# Binder side chains at the strand edge of a Wzt C-terminal domain

A lysine on a target loop, surrounded by the binder's aspartates, marked one end of the site studied here. The target was a Wzt C-terminal domain-containing protein from the Microgenomates group, possibly one domain of it, and the binder was a 63-residue minibinder. All structures and changes in binding came from computation, not from experiment.

Target sequence: MKLKTEIVALCDYANISREGKININGVFDEVRVQNFPGGIARAFFVAVVRGTTNQSYNLTLKVESEKNTPSPLKPLPINIQTSFSGKSNILVELANIVFQNPGDYQFTIYENQELVGSTMLKVLHGSYEKRKDTKPN

Starting binder: MPKPGEVRLYIDEDGDQPYFQYLDEQGNVYVVVLLPPDPDLSPEEAEREYERLAREFLRRIQQ

Computed backbone of the complex, before any changes:
């Protein structure tokens, strides 16, 4: 049975409760980076997938850019075994994601060469202007 | 493929994307991508440090 994605997200934090429920905190799809190379010190990629019950699947997470830009992540093998309901919660904790350039980065789970689920992160060159402090009279 | 309840550590040849994977009995998969090792450590020392981090991870998720 072909896997289907029910949830895919980048977030600040994710975990599984004692009751077996997934918590997804601080979902985001944009990040501002002041200096390149630079990026995110810590993030989670979360996917909830459904397929054949009690079955093993071999997946790969890839981060791909439309530009000819180095990926911030080598292809990451992910081995899952679905529950009796056919569900698998996938939590990927990523340390120190470094982008060489601004742009759009597609985080995609593949089964072999078939897309299972995907989410895009827009990486923007961010700047801020510090407002001059003026004391009131 | 990791068995349920087992943490498996993976270190590629370049050593620049170590990670471990843990599969629980309920169909949840945790993957933790780690920082590259301290360059002062031997490969055997780095592997032991990552195994320690994997044990700390297991303690965290059992809360």
């Amino acid at each position: 049975m072909k896997l289907k994605t029910e949830i895919v997200a980048l977030c600040d934090y994710a975990n599984i409760s004692r009751e077996g429920k997934i918590n997804i905190n601080g979902v985001f799809d944009e990040v501002r980076v002041q200096n390149f190379p630079g990026g995110i010190a810590r993030a989670f990629f979360v996917a909830v997938v459904r397929g054949t019950t009690n079955q093993s699947y071999n997946l790969t997470l890839k981060v791909e850019s439309e530009k000819n830009t180095p990926s911030p992540l080598k292809p990451l093998p992910i081995n899952i075994q679905t529950s009796f309901s056919g569900k698998s919660n996938i939590l990927v904790e990523l340390a120190n994601i470094v982008f060489q350039n601004p742009g759009d980065y597609q985080f995609t789970i593949y089964e072999n060469q078939e897309l299972v689920g995907s989410t895009m992160l827009k990486v923007l060159h961010g700047s801020y202007e510090k407002r001059k402090d003026t004391k009131p009279n | 493929m990791p068995k349920p309840g087992e943490v498996r550590l993976y270190i590629d040849e370049d050593g620049d994307q170590p990670y471990f994977q843990y599969l629980d009995e309920q169909g949840n998969v945790y993957v933790v991508v780690l920082l590259p090792p301290d360059p002062d450590l031997s490969p055997e020392e780095a592997e032991r440090e990552y195994e320690r981090l994997a044990r700390e991870f297991l303690r965290r998720i059992q809360q």

The binder's third strand paired its backbone with target Asn89, Leu91 and Glu93, while binder Asp12, Asp14 and Asp16 formed salt bridges with that lysine, Lys74. Each round made swaps in the parent, the best binder so far, and was compared with it.

## Round 1: glutamine 21 to methionine, glutamine 26 to leucine, leucine 35 to proline

Gln21, on the binder's second strand, hydrogen-bonded to the backbone of target Asn79. In the binder's loops, Gln26 grazed target Gly20 and Ser83, and Leu35 lay against target Ala95 and Asn96.

The variant scored level with the parent and was dropped. Met21 packed against target Ile78 and Asn79, perhaps offsetting the lost hydrogen bond, while Leu26 and Pro35 made only glancing contact.

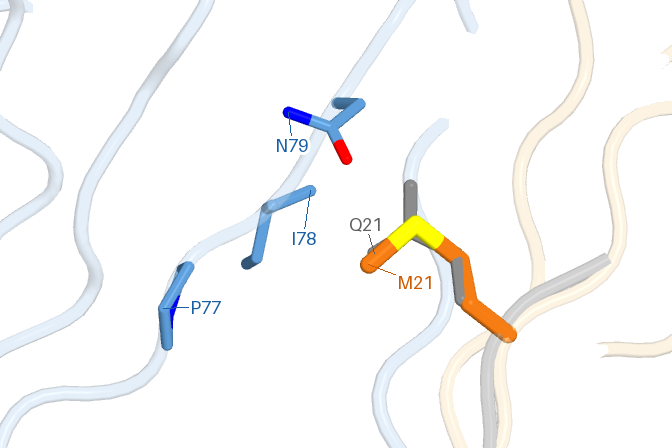
Glutamine 21 to methionine is shown beside target Pro77, Ile78 and Asn79, with the old side chain gray, the new one orange and target residues blue. Each close-up shows one of several predicted models, with close polar atoms joined by dashes; only those that persist from model to model count as bonds in the text.

## Round 2: glutamine 17 to glutamate

The binder's loop residue Gln17 rested on target Leu73 and Lys74 and hydrogen-bonded to the lysine's backbone.

This swap was predicted to diminish binding. Glu17 kept the same contacts, so they did not explain the loss. Another negative charge may have been unwelcome in an already acidic loop.

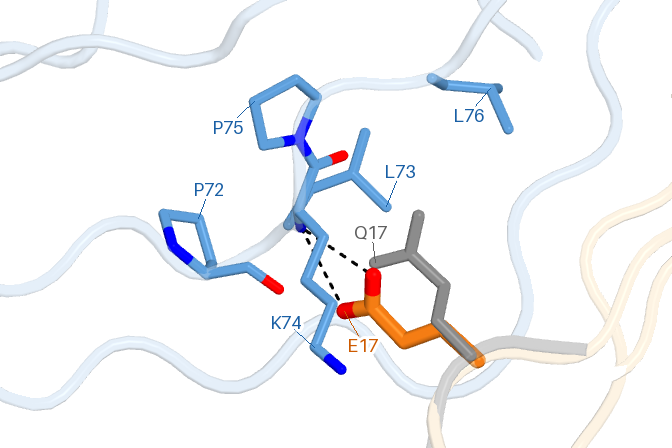
Glutamine 17 to glutamate is shown with target Leu73 and Lys74.

## Round 3: proline 4 to isoleucine

Pro4, near the binder's amino terminus, only brushed target Gln81.

Predicted binding hardly moved, and the parent stayed. Ile4 remained just as peripheral, although binder Met1 gained contact with target Gln81.

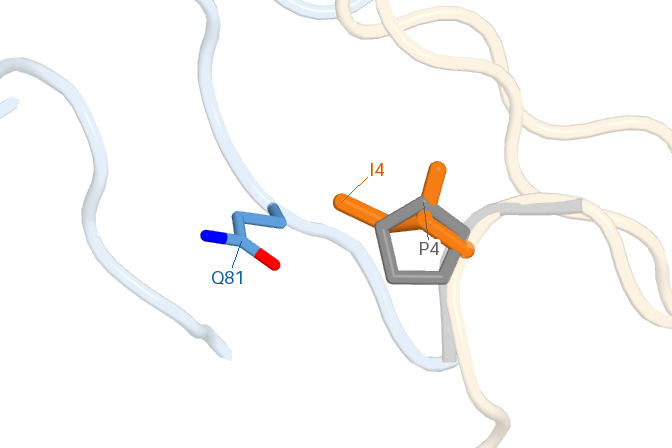
Proline 4 to isoleucine is shown near target Gln81.

## Round 4: glutamine 21 to methionine

This time binder Gln21, the hydrogen-bond partner of target Asn79, was replaced alone.

The result scored about the same as the parent. Methionine again lay against target Ile78 and Asn79, suggesting that nonpolar packing could substitute for the polar bond without improving on it.

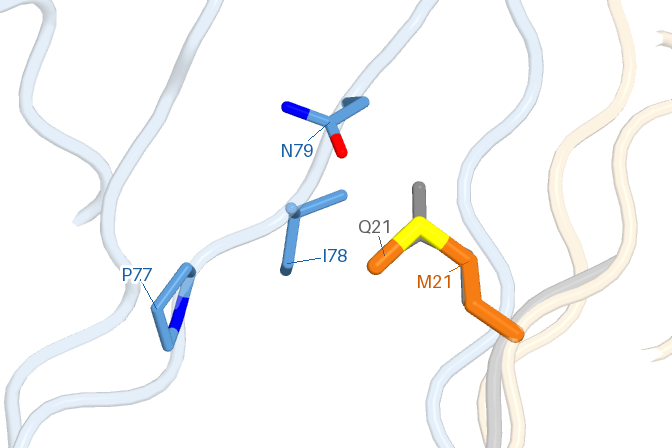
Glutamine 21 to methionine is shown against target Pro77, Ile78 and Asn79.

## Round 5: glutamine 26 to leucine

Binder Gln26, at the fringe near target Gly20 and Ser83, was also swapped alone.

No real change in binding was predicted. Leu26 merely skimmed target Ser83, probably too exposed for its hydrophobicity to matter.

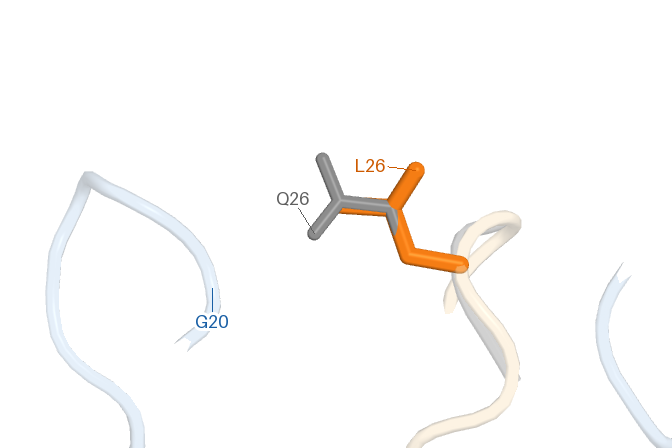
Glutamine 26 to leucine is shown near target Gly20.

## Round 6: valine 29 to asparagine, valine 31 to asparagine, valine 32 to isoleucine

These valines belonged to the binder's pairing strand. Val29 packed against target Ile80, Val31 against target Leu76, Ile78 and Val92, and Val32 against target Glu93.

The combination scored below the parent. Backbone pairing survived, Ile32 still met target Glu93, and Asn29 added a hydrogen bond to target Ser88, but Asn31 lost target Leu76 and Ile78. Placing polar amides against a hydrophobic surface was a likely cost, though no swap was isolated.

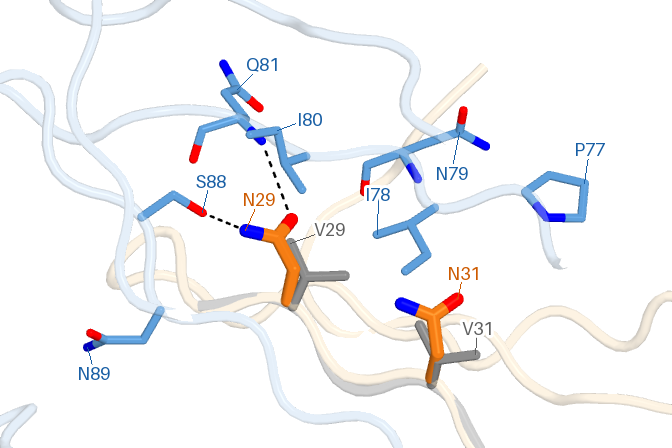
Valine 29 to asparagine and valine 31 to asparagine are shown with target Ile78, Ile80 and Ser88.

## Round 7: proline 2 to glycine

Pro2, in the binder's opening loop, leaned on target Asn79.

Predicted binding was essentially unchanged. Gly2 made no lasting contact, and binder Met1 also left target Asn79, so these terminal contacts appeared dispensable.

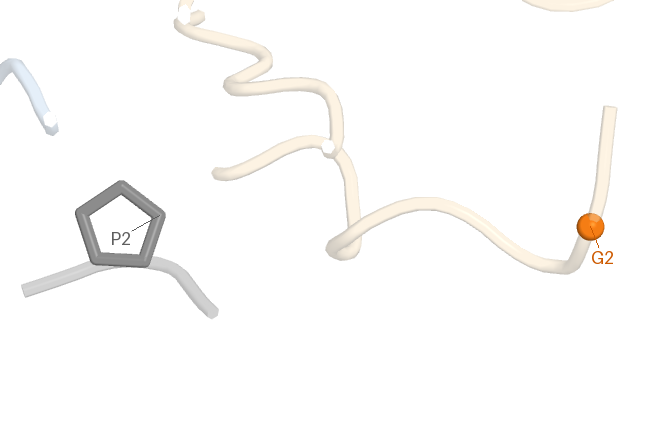
Proline 2 to glycine is shown with the old binder laid onto the new pose and no target residue close enough to draw.

## Round 8: glutamine 17 to glutamate, valine 33 to asparagine, arginine 60 to histidine

Binder Gln17 touched target Leu73 and Lys74, and Val33, on the pairing strand, covered target Leu76 and Leu94. From the binder's helix, Arg60 formed a salt bridge with target Glu93.

Together the swaps were predicted to diminish binding. Glu17 retained only target Lys74, Asn33 traded the leucines for packing and a backbone hydrogen bond at target Ala95, and His60 lost the bridge. Glu17 had been unfavorable alone, leaving the others' share uncertain.

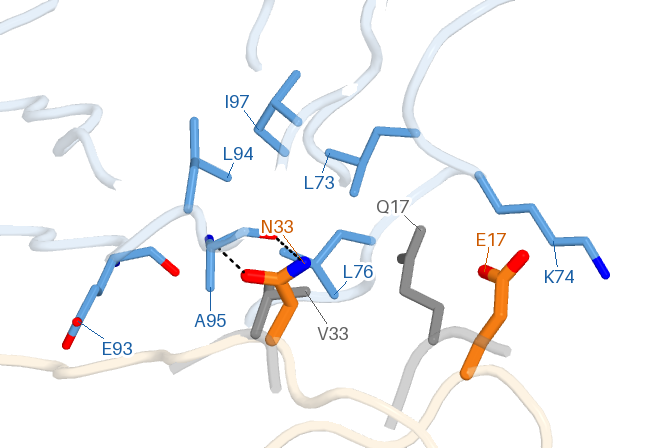
Valine 33 to asparagine and glutamine 17 to glutamate are shown with target Lys74, Leu76, Leu94 and Ala95.

## Round 9: glutamine 17 to arginine, tyrosine 30 to arginine, alanine 46 to leucine

Binder Gln17 held target Leu73 and Lys74, while Tyr30, on the pairing strand, lay over target Ile16 and Leu91. Ala46, in the binder's helix, had no steady partner.

The parent scored above this variant. Arg17 turned to the backbone of target Ala95, Arg30 kept only target Ile16, and Leu46 stayed clear. Binder Asp16 also lost its bridge to target Lys74, so a weaker hold on that loop may have contributed.

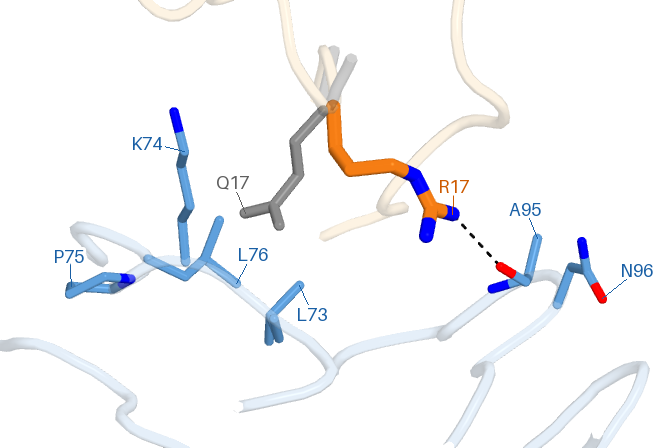
Glutamine 17 to arginine is shown with target Leu73, Lys74 and Ala95.

## Round 10: methionine 1 to proline, valine 32 to lysine, phenylalanine 57 to tryptophan

Binder Met1 touched target Ser56 and Asn79, and binder Val32 packed against target Glu93. The binder's helical Phe57 made no stable contact.

This set was predicted to boost binding and became the parent. Lys32 kept the packing and added a salt bridge to target Glu93, which Trp57 grazed, while Pro1 disengaged. Charge pairing was a plausible reason, but the gain belonged to the set as a whole.

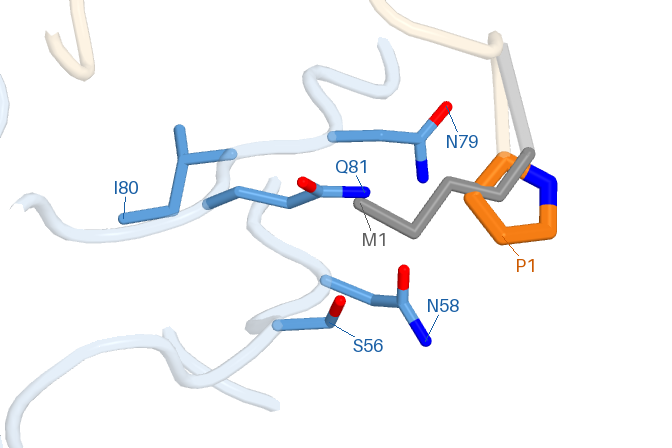
Methionine 1 to proline is shown near target Ser56 and Asn79.

## Round 11: tyrosine 30 to arginine, valine 33 to asparagine, leucine 35 to phenylalanine

Binder Tyr30 covered target Ile16 and Leu91, binder Val33 met target Leu76 and Leu94, and binder Leu35 now only brushed target Asn96.

The variant scored far below the parent, and its pose shifted. Arg30 lost target Ile16, Asn33 lost target Leu76 while bonding to the Ala95 backbone, and Phe35 packed against target Ala95 and Asn96. Binder Gly27 let go of target Ser88 and Asn89, suggesting that the paired strand had loosened as its side chains became more polar.

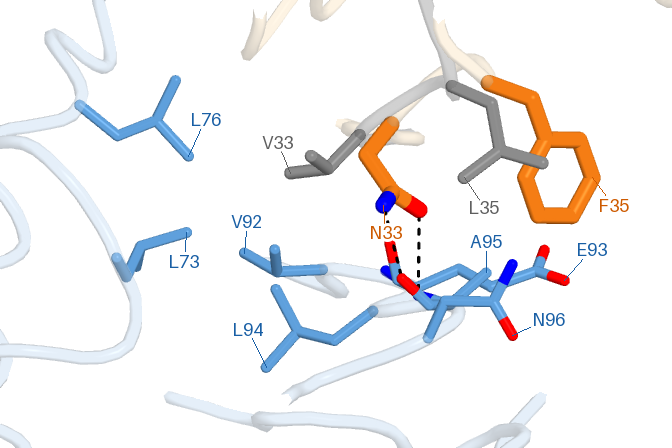
Valine 33 to asparagine and leucine 35 to phenylalanine are shown with target Leu76, Leu94, Ala95 and Asn96.

## Round 12: glutamine 17 to tryptophan

Binder Gln17 still packed against target Leu73 and Lys74 and bonded to the latter's backbone.

Tryptophan was predicted to diminish binding. It extended the packing to target Pro72 but forfeited the hydrogen bond. Since glutamate had kept that bond and also scored lower, the position seemed to need both a modest, neutral side chain and the bond.

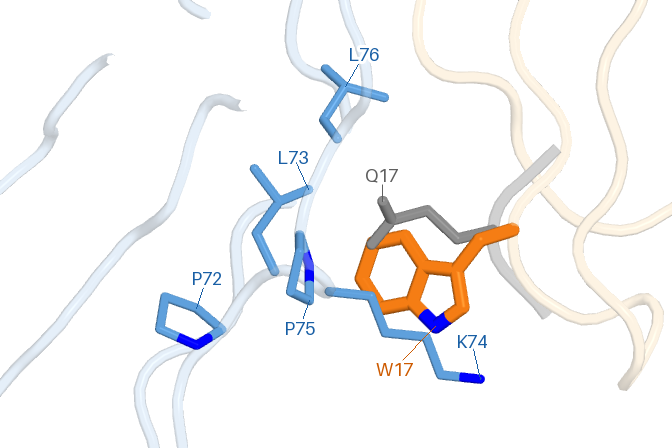
Glutamine 17 to tryptophan is shown with target Pro72, Leu73 and Lys74.

## Round 13: aspartate 14 to leucine, lysine 32 to glutamine, leucine 35 to proline

Binder Asp14 and Lys32 formed salt bridges with target Lys74 and Glu93 respectively, and binder Leu35 skimmed target Asn96.

The variant scored much like the parent, which was retained. Both bridges disappeared, although Gln32 still packed against target Glu93, and Pro35 lost contact. New packing of binder Val29 against target Ile78 and Ile90 may have compensated, but neither bridge appeared essential.

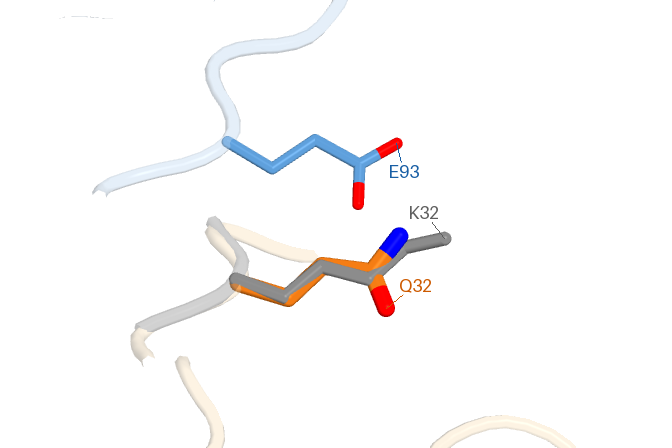
Lysine 32 to glutamine is shown beside target Glu93.

## Round 14: proline 4 to isoleucine

This swap returned on the newer parent, where binder Pro4 still grazed target Gln81.

Now it was predicted to boost binding, and it was carried forward. Ile4 itself stayed marginal, but binder Tyr19 gained a hydrogen bond to the backbone of target Pro77. The benefit may have been indirect and, given round 3, dependent on the surrounding sequence.

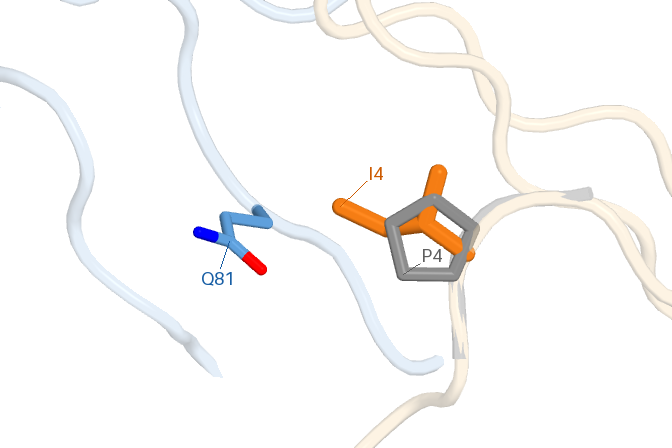
Proline 4 to isoleucine is shown beside target Gln81.

## Round 15: isoleucine 4 to lysine

The newly installed binder Ile4 had only faint contact with target Gln81.

Lysine left predicted binding about where it was and was not adopted. It packed against and hydrogen-bonded to target Gln81, while binder Tyr19 lost its bond to target Pro77, possibly an even exchange.

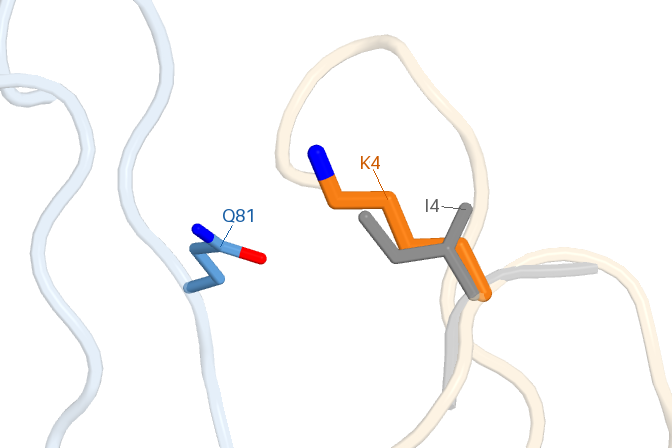
Isoleucine 4 to lysine is shown with target Gln81.

## Round 16: phenylalanine 20 to leucine, glutamine 26 to leucine, glutamate 47 to leucine

Neither Phe20, on the binder's second strand, nor Glu47, in its helix, steadily touched the target. Binder Gln26 brushed target Ser83.

Variant and parent scored alike. None of the leucines engaged the target any further, which probably explained the indifference.

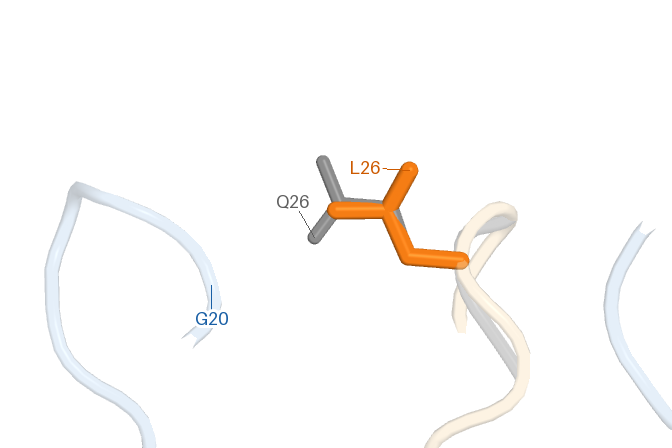
Glutamine 26 to leucine is shown near target Gly20.

## Round 17: isoleucine 4 to alanine, asparagine 28 to alanine, arginine 60 to glutamate

Binder Ile4 grazed target Gln81, and Asn28, on the pairing strand, packed against target Ile16 and hydrogen-bonded to Asn89. Binder Arg60 bridged to target Glu93, though near the like-charged target Arg42.

A drop in binding was predicted. Ala4 lost contact, Ala28 barely reached its former partners, and Glu60 set a negative charge beside target Glu93. Lost contacts and repulsion could each have contributed.

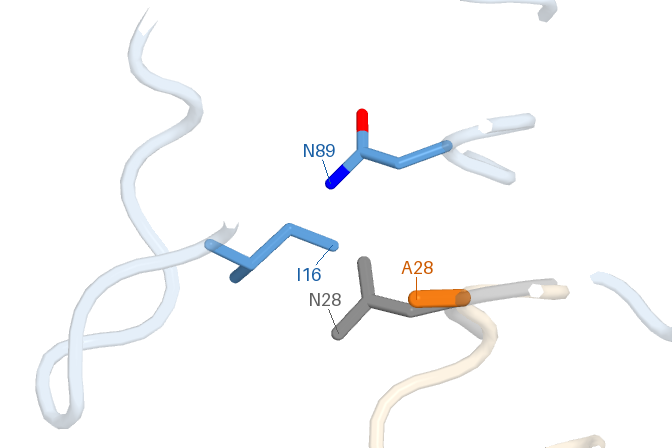
Asparagine 28 to alanine is shown with target Ile16 and Asn89.

## Round 18: proline 2 to alanine, glycine 27 to serine, valine 31 to isoleucine

Binder Pro2 touched target Asn79. On the pairing strand, the backbone of Gly27 bonded to target Ser88 and Asn89, and Val31 nestled against target Ile78 and Val92.

The variant scored far below the parent. It could not be placed reliably on the target, so its contacts were unknown. Position 2 had tolerated glycine, which cast suspicion on added bulk at 27 or 31.

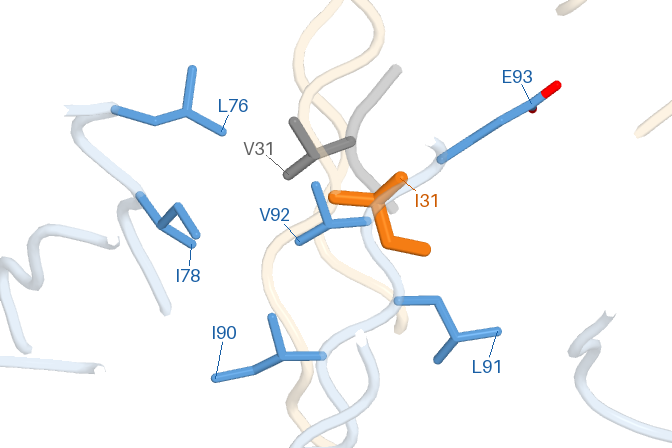
Valine 31 to isoleucine is shown with target Leu76, Ile78 and Val92, the variant laid onto the parent's pose.

## Round 19: glutamine 17 to arginine, leucine 23 to phenylalanine, arginine 60 to glutamine

Binder Gln17 held target Leu73 and Lys74, Leu23 on the binder's second strand met target Ile80, and binder Arg60 paired with target Glu93.

These swaps were predicted to diminish binding sharply. Arg17 moved to the backbone of target Ala95 and Asn96, Phe23 shifted to target Asn79, and Gln60 disengaged. Binder Gly27 also lost its pairing with target Asn89, so several anchors seemed to have weakened together.

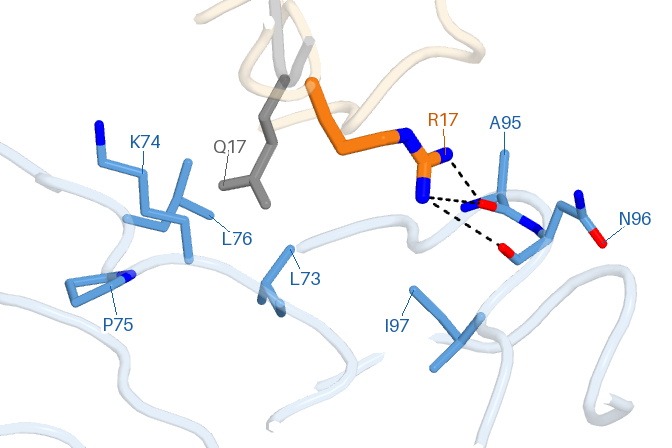
Glutamine 17 to arginine is shown with target Lys74, Ala95 and Asn96.

## What the predictions favored

The best design, from round 14, carried methionine 1 to proline, proline 4 to isoleucine, valine 32 to lysine and phenylalanine 57 to tryptophan. It scored above the starting binder, with a confidently modelled interface.

Final binder: PPKIGEVRLYIDEDGDQPYFQYLDEQGNVYVKVLLPPDPDLSPEEAEREYERLAREWLRRIQQ

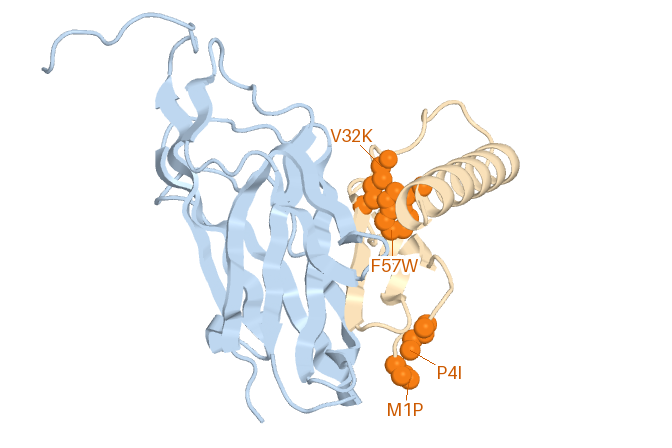
The final complex is shown with the target pale blue, the binder pale orange and side chains that differ from the start as orange spheres.

The predictions favored a binder strand paired along target Asn89 to Glu93, with glycine at 27, asparagine at 28, tyrosine at 30, and valines at 29, 31 and 33 facing the target's hydrophobic residues. Asparagine in place of those valines, arginine at 30, and added bulk at 27 and 31 appeared only in lower-scoring combinations and seemed best avoided.

Beside target Lys74, the clearest preference was for glutamine at binder position 17 over charged or bulky replacements. Near target Glu93, the models favored arginine at 60 and accepted lysine or glutamine at 32. Isoleucine at 4 helped only in the later background, where lysine served about as well, and swaps at 2, 21 and 26 offered no predicted gain.